# Shaping a minibinder against an ATP synthase domain, swap by swap

A phenylalanine on one of the target's helices, with glutamate, arginine and isoleucine close by, gave this site its character: an aromatic ring in partly charged surroundings. The target was an ATP synthase A/B type C-terminal domain-containing protein from Tetrapoda, and the binder was a helical miniprotein of 94 residues. Every structure and outcome described here was computed, not measured.

Target sequence: MKSTIEEDMTRNDHANVSNQLYACYAIGKDAQAMKAVVGDEALTSDDLLYLEFLQKFERNFIAQSPCENRTVYETLNIDWQLLQIFSKEMLKRIPQSTLSKFYPQDSAKH

Starting binder: PRRRLTGIEFLLAQFRYTEVGAASQGISPSEFVDRNPFDFDEVYRLYEKYQRGELSEADRAAVRRQFGMSPEEFFDLMDDYAEEVAEELRRELQ

Predicted structure:
Amino acid sequence: MKSTIEEDMTRNDHANVSNQLYACYAIGKDAQAMKAVVGDEALTSDDLLYLEFLQKFERNFIAQSPCENRTVYETLNIDWQLLQIFSKEMLKRIPQSTLSKFYPQDSAKH
Amino acid sequence: PRRRLTGIEFLLAQFRYTEVGAASQGISPSEFVDRNPFDFDEVYRLYEKYQRGELSEADRAAVRRQFGMSPEEFFDLMDDYAEEVAEELRRELQ
């Protein structure tokens, strides 16, 4: 039985997720630069989410680096886990049809 | 060729490529990404083919079209950026 997210995604779905991840990282770097100038208290709540994403992404890199081999397949699975930090509305580069299929189960505010 | 980059290492190198490109154009990294969409899965797949010596002429043309340089030039740049980013992250997180 094949049930993994990566096995069900089209090539276009992969591209949209990769571009979203890339955009989130870039926005996180924008927020990091602003934090250095203005400080944490001037950042919006969205800015703080992008910084959290950035930190988790970079920590994940350090945790795996010396002994880790990763396929593109494994990278994309981790990407969805990281992307769930953001609401679906914030994931603007991913079509709603793709979000409906693959966005990790709604963890709703509980 | 150097040590094979993992997917995450390659993605971080691509982010550095974006930062350099954005700075050269006087725009933010997020705006650069909007203007220059990047298919990470496809480019990393090309990188894996490159590491295996399996790039076709069509693949080589795709790299040159997207990035304006040969696969050898582009992937060597990615190796350089990956090393640079890794060193920076180790300093920041240790």

In the starting model, the binder's first and fifth helices met around that ring, target Phe61. Its second helix lay near target Asp30, and its third near target Ser18. Each step changed the running best and was compared with it.

## 1. Position 29

Glutamine in place of the binder's Pro29 was expected to make little difference. Proline had only grazed target Ala26 and Asp30, whereas glutamine rested on Ala26 and made a backbone hydrogen bond with Asp30. Binder Leu12 lost touch with target Tyr25, perhaps offsetting the gain. The swap was not kept.

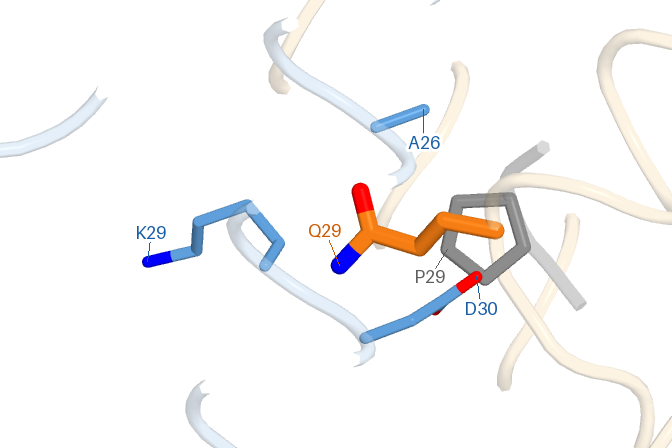
Glutamine in place of binder Pro29 near target Ala26, Lys29 and Asp30, with the old side chain gray, the new one orange and target residues blue. Dashes in these pictures mark polar contacts in a single prediction; the text follows the consensus of the predictions, so the two can differ.

## 2. Positions 9 and 30

Asparagine in place of binder Glu9, with lysine in place of Ser30, was expected to hurt. Glu9 had leaned on target Phe61, while Ser30 had touched target Ile27 and hydrogen-bonded to Asp30. The variant had no reliable placement, so neither swap could be singled out.

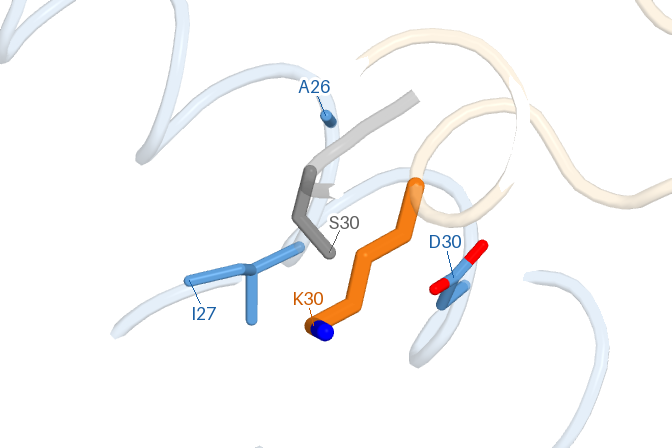
Lysine in place of binder Ser30, with target Ala26, Ile27 and Asp30.

## 3. Position 93

Tyrosine in place of binder Leu93 was expected to help, and became the running best. Leucine had rested on target Glu58 and Ile62. Tyrosine lay against target Glu58 and Arg59 and hydrogen-bonded to Glu58. This plausibly suited a charged patch, since a ring can cover the carbon stems of long side chains while a hydroxyl meets a carboxylate.

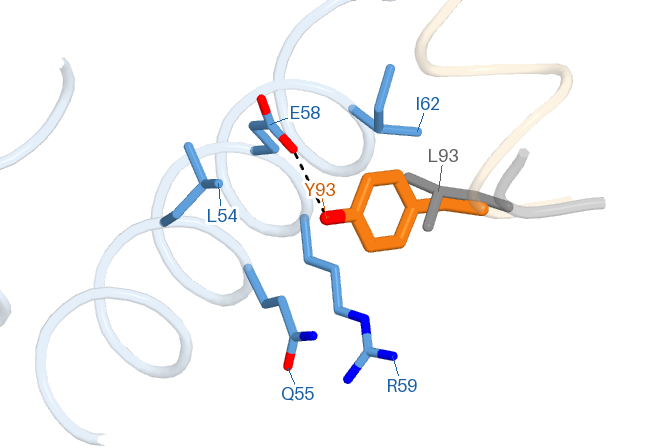
Tyrosine in place of binder Leu93, with target Gln55, Glu58, Arg59 and Ile62.

## 4. Positions 40 and 44

Arginine in place of binder Phe40 and tryptophan in place of Tyr44 were together expected to hurt. Phe40 had brushed target Ser18 and Tyr22, and Tyr44 had no steady partner in the running best. Arginine reached target Tyr22 and Val72 and formed a salt bridge with Asp79, tryptophan met target Thr71, and the binder shifted. These added contacts did not explain the decline.

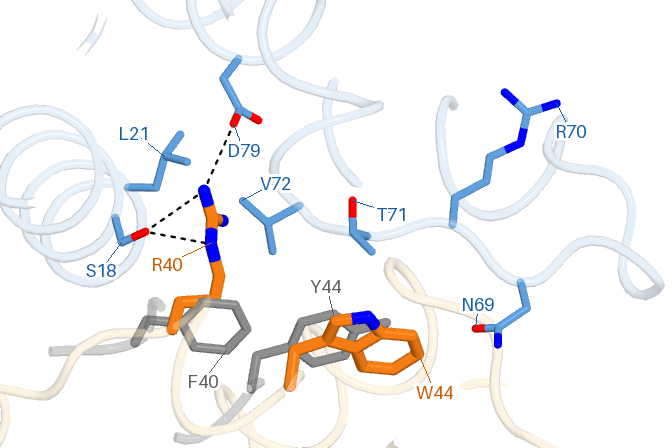
Arginine and tryptophan in place of binder Phe40 and Tyr44, with target Ser18, Thr71, Val72 and Asp79.

## 5. Positions 30 and 33

With tyrosine in place of binder Ser30 and isoleucine in place of Val33, binding was expected to suffer badly. Serine had sat on target Ala26 and hydrogen-bonded to Asp30, and valine had touched target Tyr22. Both replacements were larger, so crowding was a possibility, but no dependable pose emerged to check it.

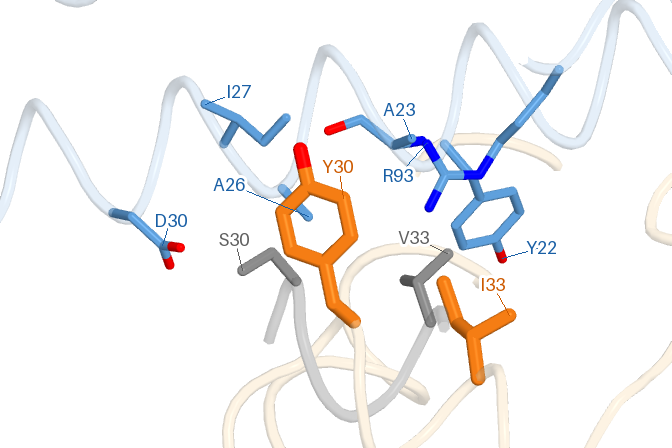
Tyrosine and isoleucine in place of binder Ser30 and Val33, laid onto the earlier pose beside target Tyr22, Ala26 and Asp30.

## 6. Positions 40 and 93

Tyrosine in place of binder Phe40, paired with glutamine in place of Tyr93, was expected to hurt greatly. The pair altered a marginal contact with target Ser18 and Tyr22 and removed the ring from target Glu58 and Arg59. The binder's position became uncertain, and the two effects could not be separated.

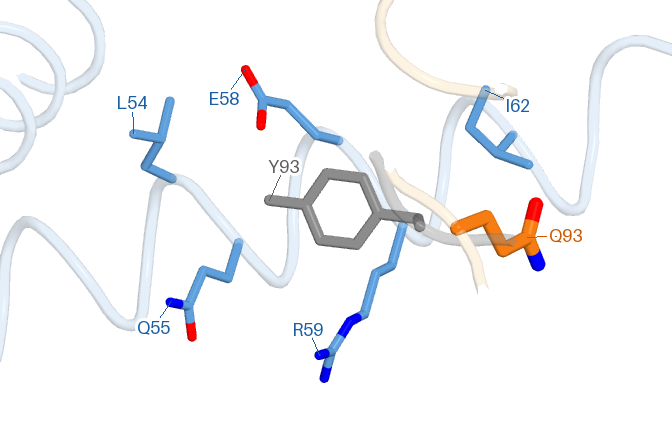
Glutamine in place of binder Tyr93, laid onto the earlier pose near target Glu58, Arg59 and Ile62.

## 7. Position 87

Alanine in place of binder Glu87 was expected to leave binding much as it was. Neither side chain touched the target consistently, which probably explained the indifference, although binder Leu11 picked up target Leu21. The running best stayed unchanged.

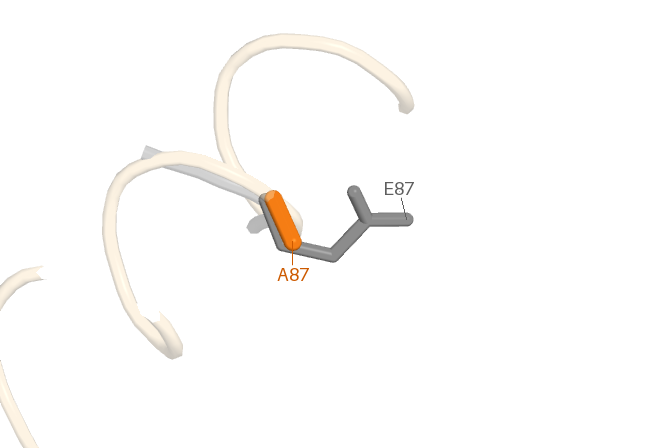
Alanine in place of binder Glu87, with no target residue near enough to draw.

## 8. Positions 28 and 93

Threonine in place of binder Ser28 and aspartate in place of Tyr93 were expected to do serious harm. Ser28, in a loop, had scarcely reached target Asp30, whereas Tyr93 had bonded to target Glu58. Aspartate might have repelled that glutamate, but with two swaps and no trustworthy pose this remained a guess.

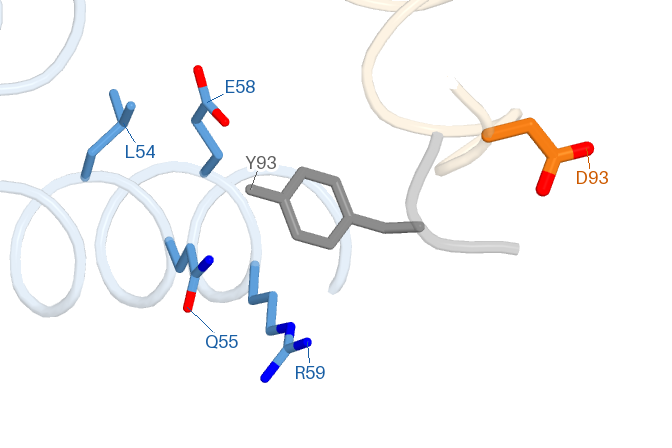
Aspartate in place of binder Tyr93, laid onto the earlier pose near target Glu58 and Arg59.

## 9. Position 93

Histidine in place of binder Tyr93 was expected to hurt. It touched target Ile62 but gave up tyrosine's hydrogen bond to Glu58 and its contacts with Glu58 and Arg59. The smaller ring probably lacked the reach.

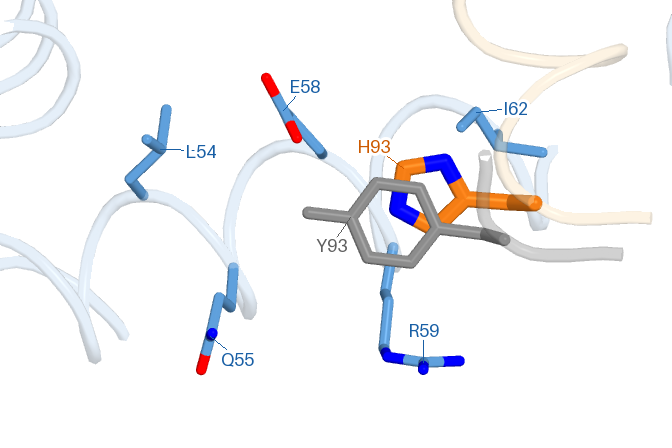
Histidine in place of binder Tyr93, with target Glu58, Arg59 and Ile62.

## 10. Position 93

Valine in place of binder Tyr93 was expected to hurt severely, and no convincing complex resulted. Short and nonpolar, valine could offer target Glu58 and Arg59 neither a broad face nor a side-chain hydrogen bond, a likely reason for the drop.

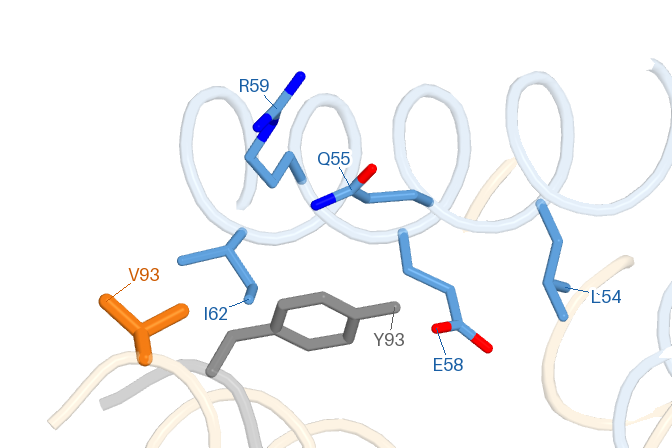
Valine in place of binder Tyr93, with target Glu58, Arg59 and Ile62.

## 11. Position 93

Phenylalanine in place of binder Tyr93 was expected to weaken binding. The ring still lay on target Arg59, but both the hydrogen bond and the packing with Glu58 vanished, while binder Pro29 settled on target Ala26. Because the two side chains differ only by a hydroxyl, this step pointed to that group as part of tyrosine's advantage.

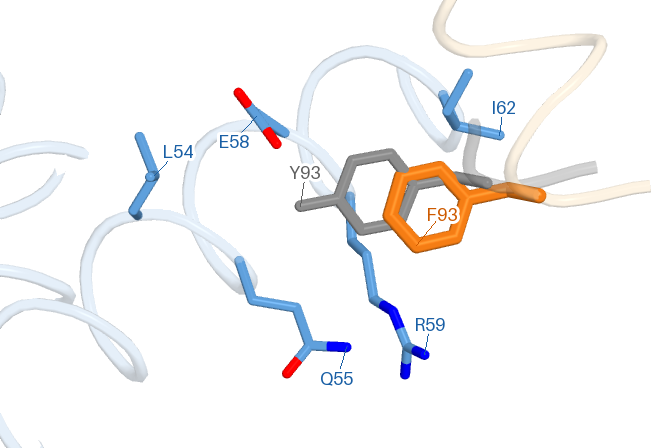
Phenylalanine in place of binder Tyr93, with target Glu58, Arg59 and Ile62.

## 12. Position 3

Glutamine in place of binder Arg3 was expected to hurt. The swap removed a positive charge from a loop, but neither residue had a lasting contact with the target, so the interface offered no explanation.

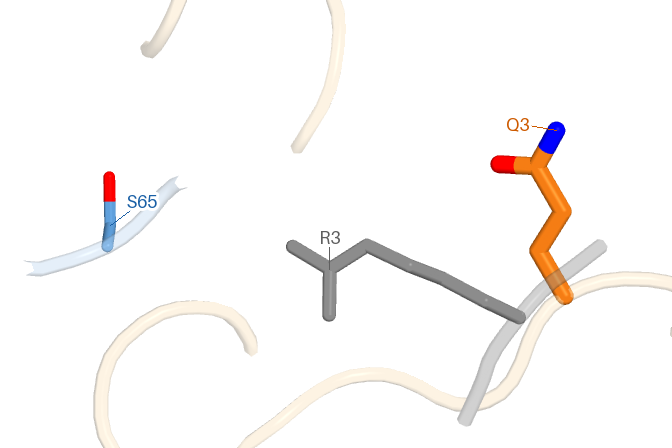
Glutamine in place of binder Arg3, with target Ser65.

## 13. Position 89

Asparagine in place of binder Leu89 was expected to set binding back. Leucine had spanned target Glu58, Phe61 and Ile62, and asparagine kept only Ile62. Binder Ala86 also left target Phe61, and binder Tyr93 stopped packing against target Glu58, though binder Leu11 gained target Leu21. A polar amide seemed a poor cover for this largely hydrophobic patch.

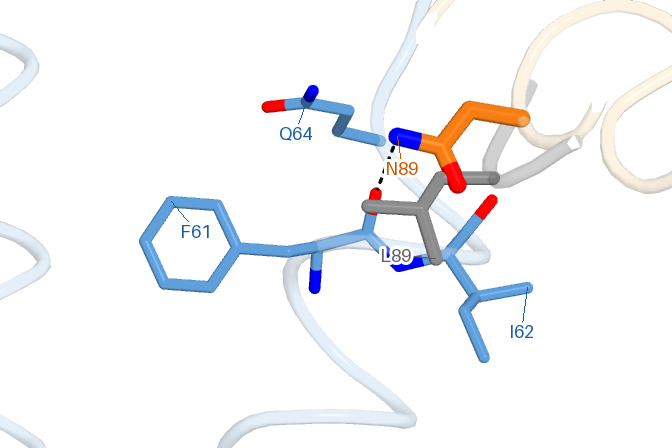
Asparagine in place of binder Leu89, with the old binder laid onto the new pose beside target Phe61, Ile62 and Gln64.

## 14. Position 45

Tyrosine in place of binder Arg45 was expected neither to help nor to hurt, and was not kept. Arginine had pressed against target Arg11 despite their like charges, while tyrosine hardly met it. Relief from repulsion may have been balanced by lost packing.

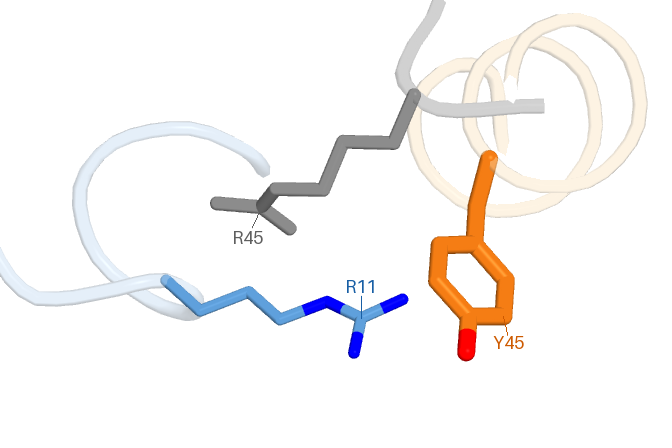
Tyrosine in place of binder Arg45, with target Arg11.

## 15. Positions 8 and 33

Valine in place of binder Ile8, with alanine in place of Val33, was expected to hurt. Position 8 kept target Phe61 but lost Phe57, and position 33 only skimmed target Tyr22. Binder Ser30 also lost its hydrogen bond to target Asp30. Trimming both side chains may have loosened the fit, though their shares were unknown.

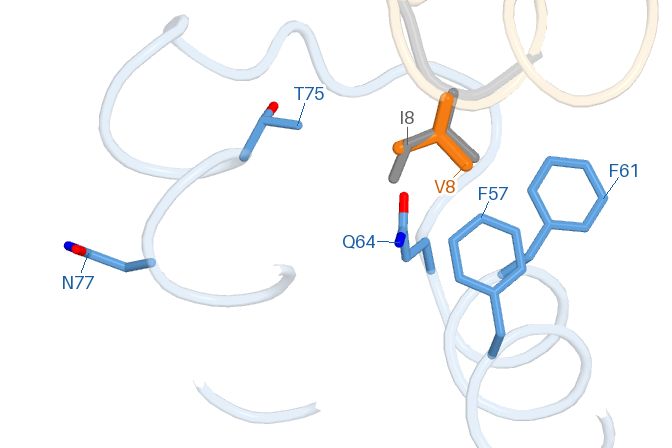
Valine in place of binder Ile8, with target Phe57, Phe61 and Thr75.

## 16. Position 89

Glutamate in place of binder Leu89 was expected to hurt heavily, leaving no credible pose. Leucine had covered target Phe61 and Ile62 right beside Glu58. A carboxylate there would probably be partly buried next to a like charge, consistent with a steeper fall than neutral asparagine had caused.

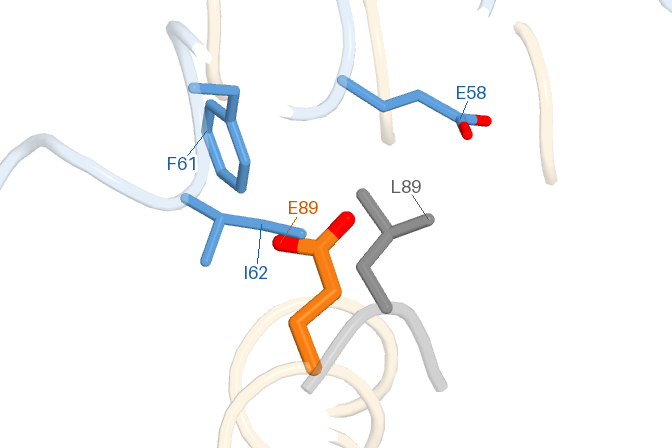
Glutamate in place of binder Leu89, with target Glu58, Phe61 and Ile62.

## 17. Positions 8, 29 and 30

Aspartate in place of binder Ile8, glutamine in place of Pro29 and threonine in place of Ser30 were together expected to help, giving a new running best.

Asp8 lost target Phe57 but kept Phe61, hydrogen-bonded to Gln64 and Thr75, and formed a salt bridge with Arg70, albeit near the like charge of target Asp79. Gln29 lay on target Ala26 and Lys29. Thr30 moved from target Ala26 to Ile27 and kept the hydrogen bond to Asp30, with which both Gln29 and Thr30 added backbone bonds.

Elsewhere, binder Leu11, Phe15 and Thr18 gained target Leu21, Phe57 and Tyr22 respectively, while binder Leu12 left target Tyr25. Glutamine alone had been neutral in step 1, and no single swap could be credited here.

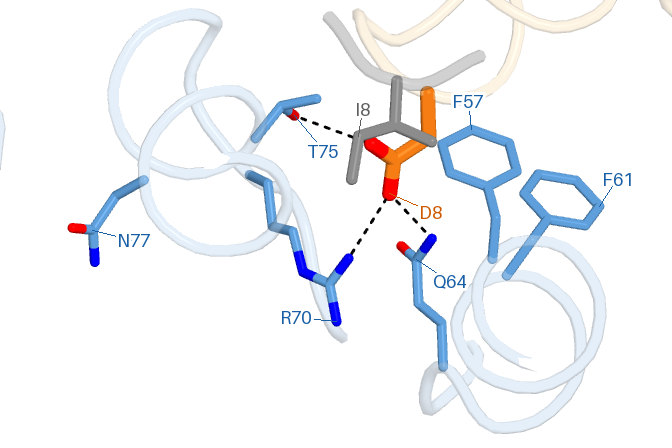
Aspartate in place of binder Ile8, with target Phe61, Gln64, Arg70 and Thr75.

## 18. Positions 8, 29 and 30

Threonine in place of binder Asp8, proline in place of Gln29 and serine in place of Thr30 were expected to change little, and were not adopted. Thr8 traded the polar bonds for packing on target Phe57 alongside Phe61. Pro29 merely grazed target Asp30, to which Ser30 still hydrogen-bonded.

The binder shifted, bringing its Leu11 and Leu12 onto target Tyr25 while other contacts with target Tyr22, Ala23 and Phe57 lapsed. Asp8's polar network therefore appeared to be only one workable arrangement.

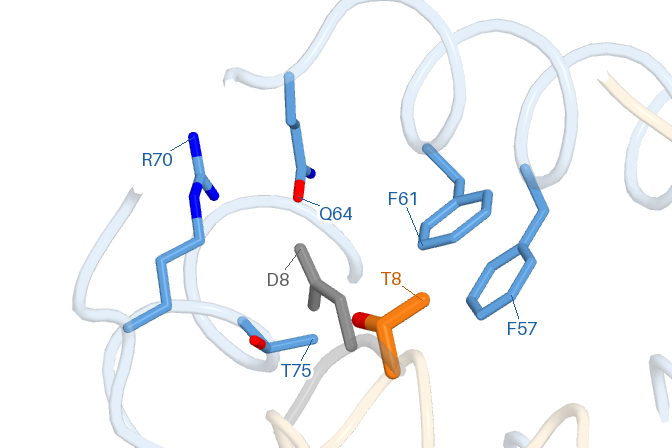
Threonine in place of binder Asp8, with target Phe57, Phe61, Gln64 and Arg70.

## 19. Positions 12 and 33

Phenylalanine in place of binder Leu12, with alanine in place of Val33, was expected to help greatly, and both were kept. Leucine had touched only target Phe61, whereas phenylalanine spread across Phe57, Glu58 and Phe61. Ala33 gave up target Ala23 and Ala26, retained Tyr22, and made a backbone hydrogen bond with target Arg93.

Binder Gly7 and Asp8 gained backbone bonds with target Arg70 and Thr75, and Asp8 drew away from target Asp79, though binder Leu11 lost target Leu21 and Phe57. Fuller aromatic packing was a plausible cause, but neither swap was tested alone, and Ala33 had also belonged to the unfavorable pair in step 15.

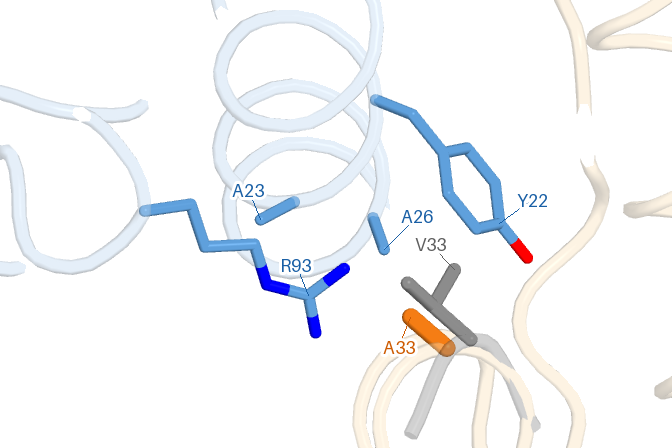
Alanine in place of binder Val33, with target Tyr22, Ala23, Ala26 and Arg93.

## What the predictions favored

The design from step 19 was the best overall. It carried Asp8, Phe12, Gln29, Thr30, Ala33 and Tyr93, had a confidently modelled interface, and was predicted to bind far better than the start.

Final binder: PRRRLTGDEFLFAQFRYTEVGAASQGISQTEFADRNPFDFDEVYRLYEKYQRGELSEADRAAVRRQFGMSPEEFFDLMDDYAEEVAEELRREYQ

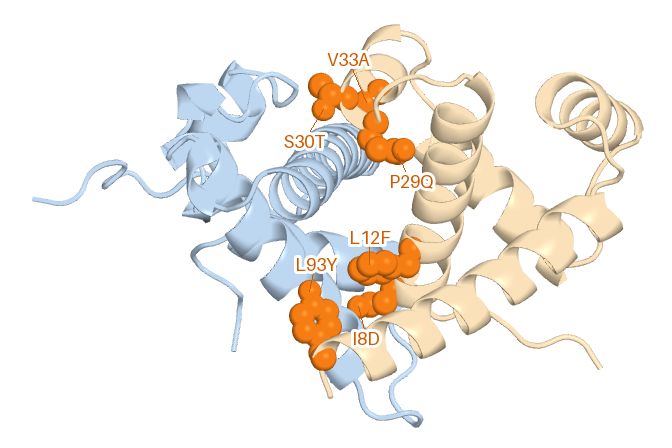
The final complex, with the target pale blue, the binder pale orange and side chains that differ from the start as orange spheres.

The predictions favored hydrophobic cover around target Phe57, Phe61 and Ile62, supplied by binder Phe12, Phe15 and Leu89. Both polar replacements at position 89 fared worse, the acid especially. At binder position 93, tyrosine's ring and hydroxyl suited target Glu58 and Arg59 better than leucine, histidine, phenylalanine or valine did.

Support elsewhere came from combined swaps and was less certain. Binder position 8 accepted aspartate facing target Gln64, Arg70 and Thr75, or threonine in a shifted pose. Position 30 did well with a small hydroxyl side chain beside target Asp30, and position 33 with valine or alanine against target Tyr22. The predictions argued against pairs that added bulk at binder positions 30 and 33 or 40 and 44, and against judging a swap by its new contacts alone.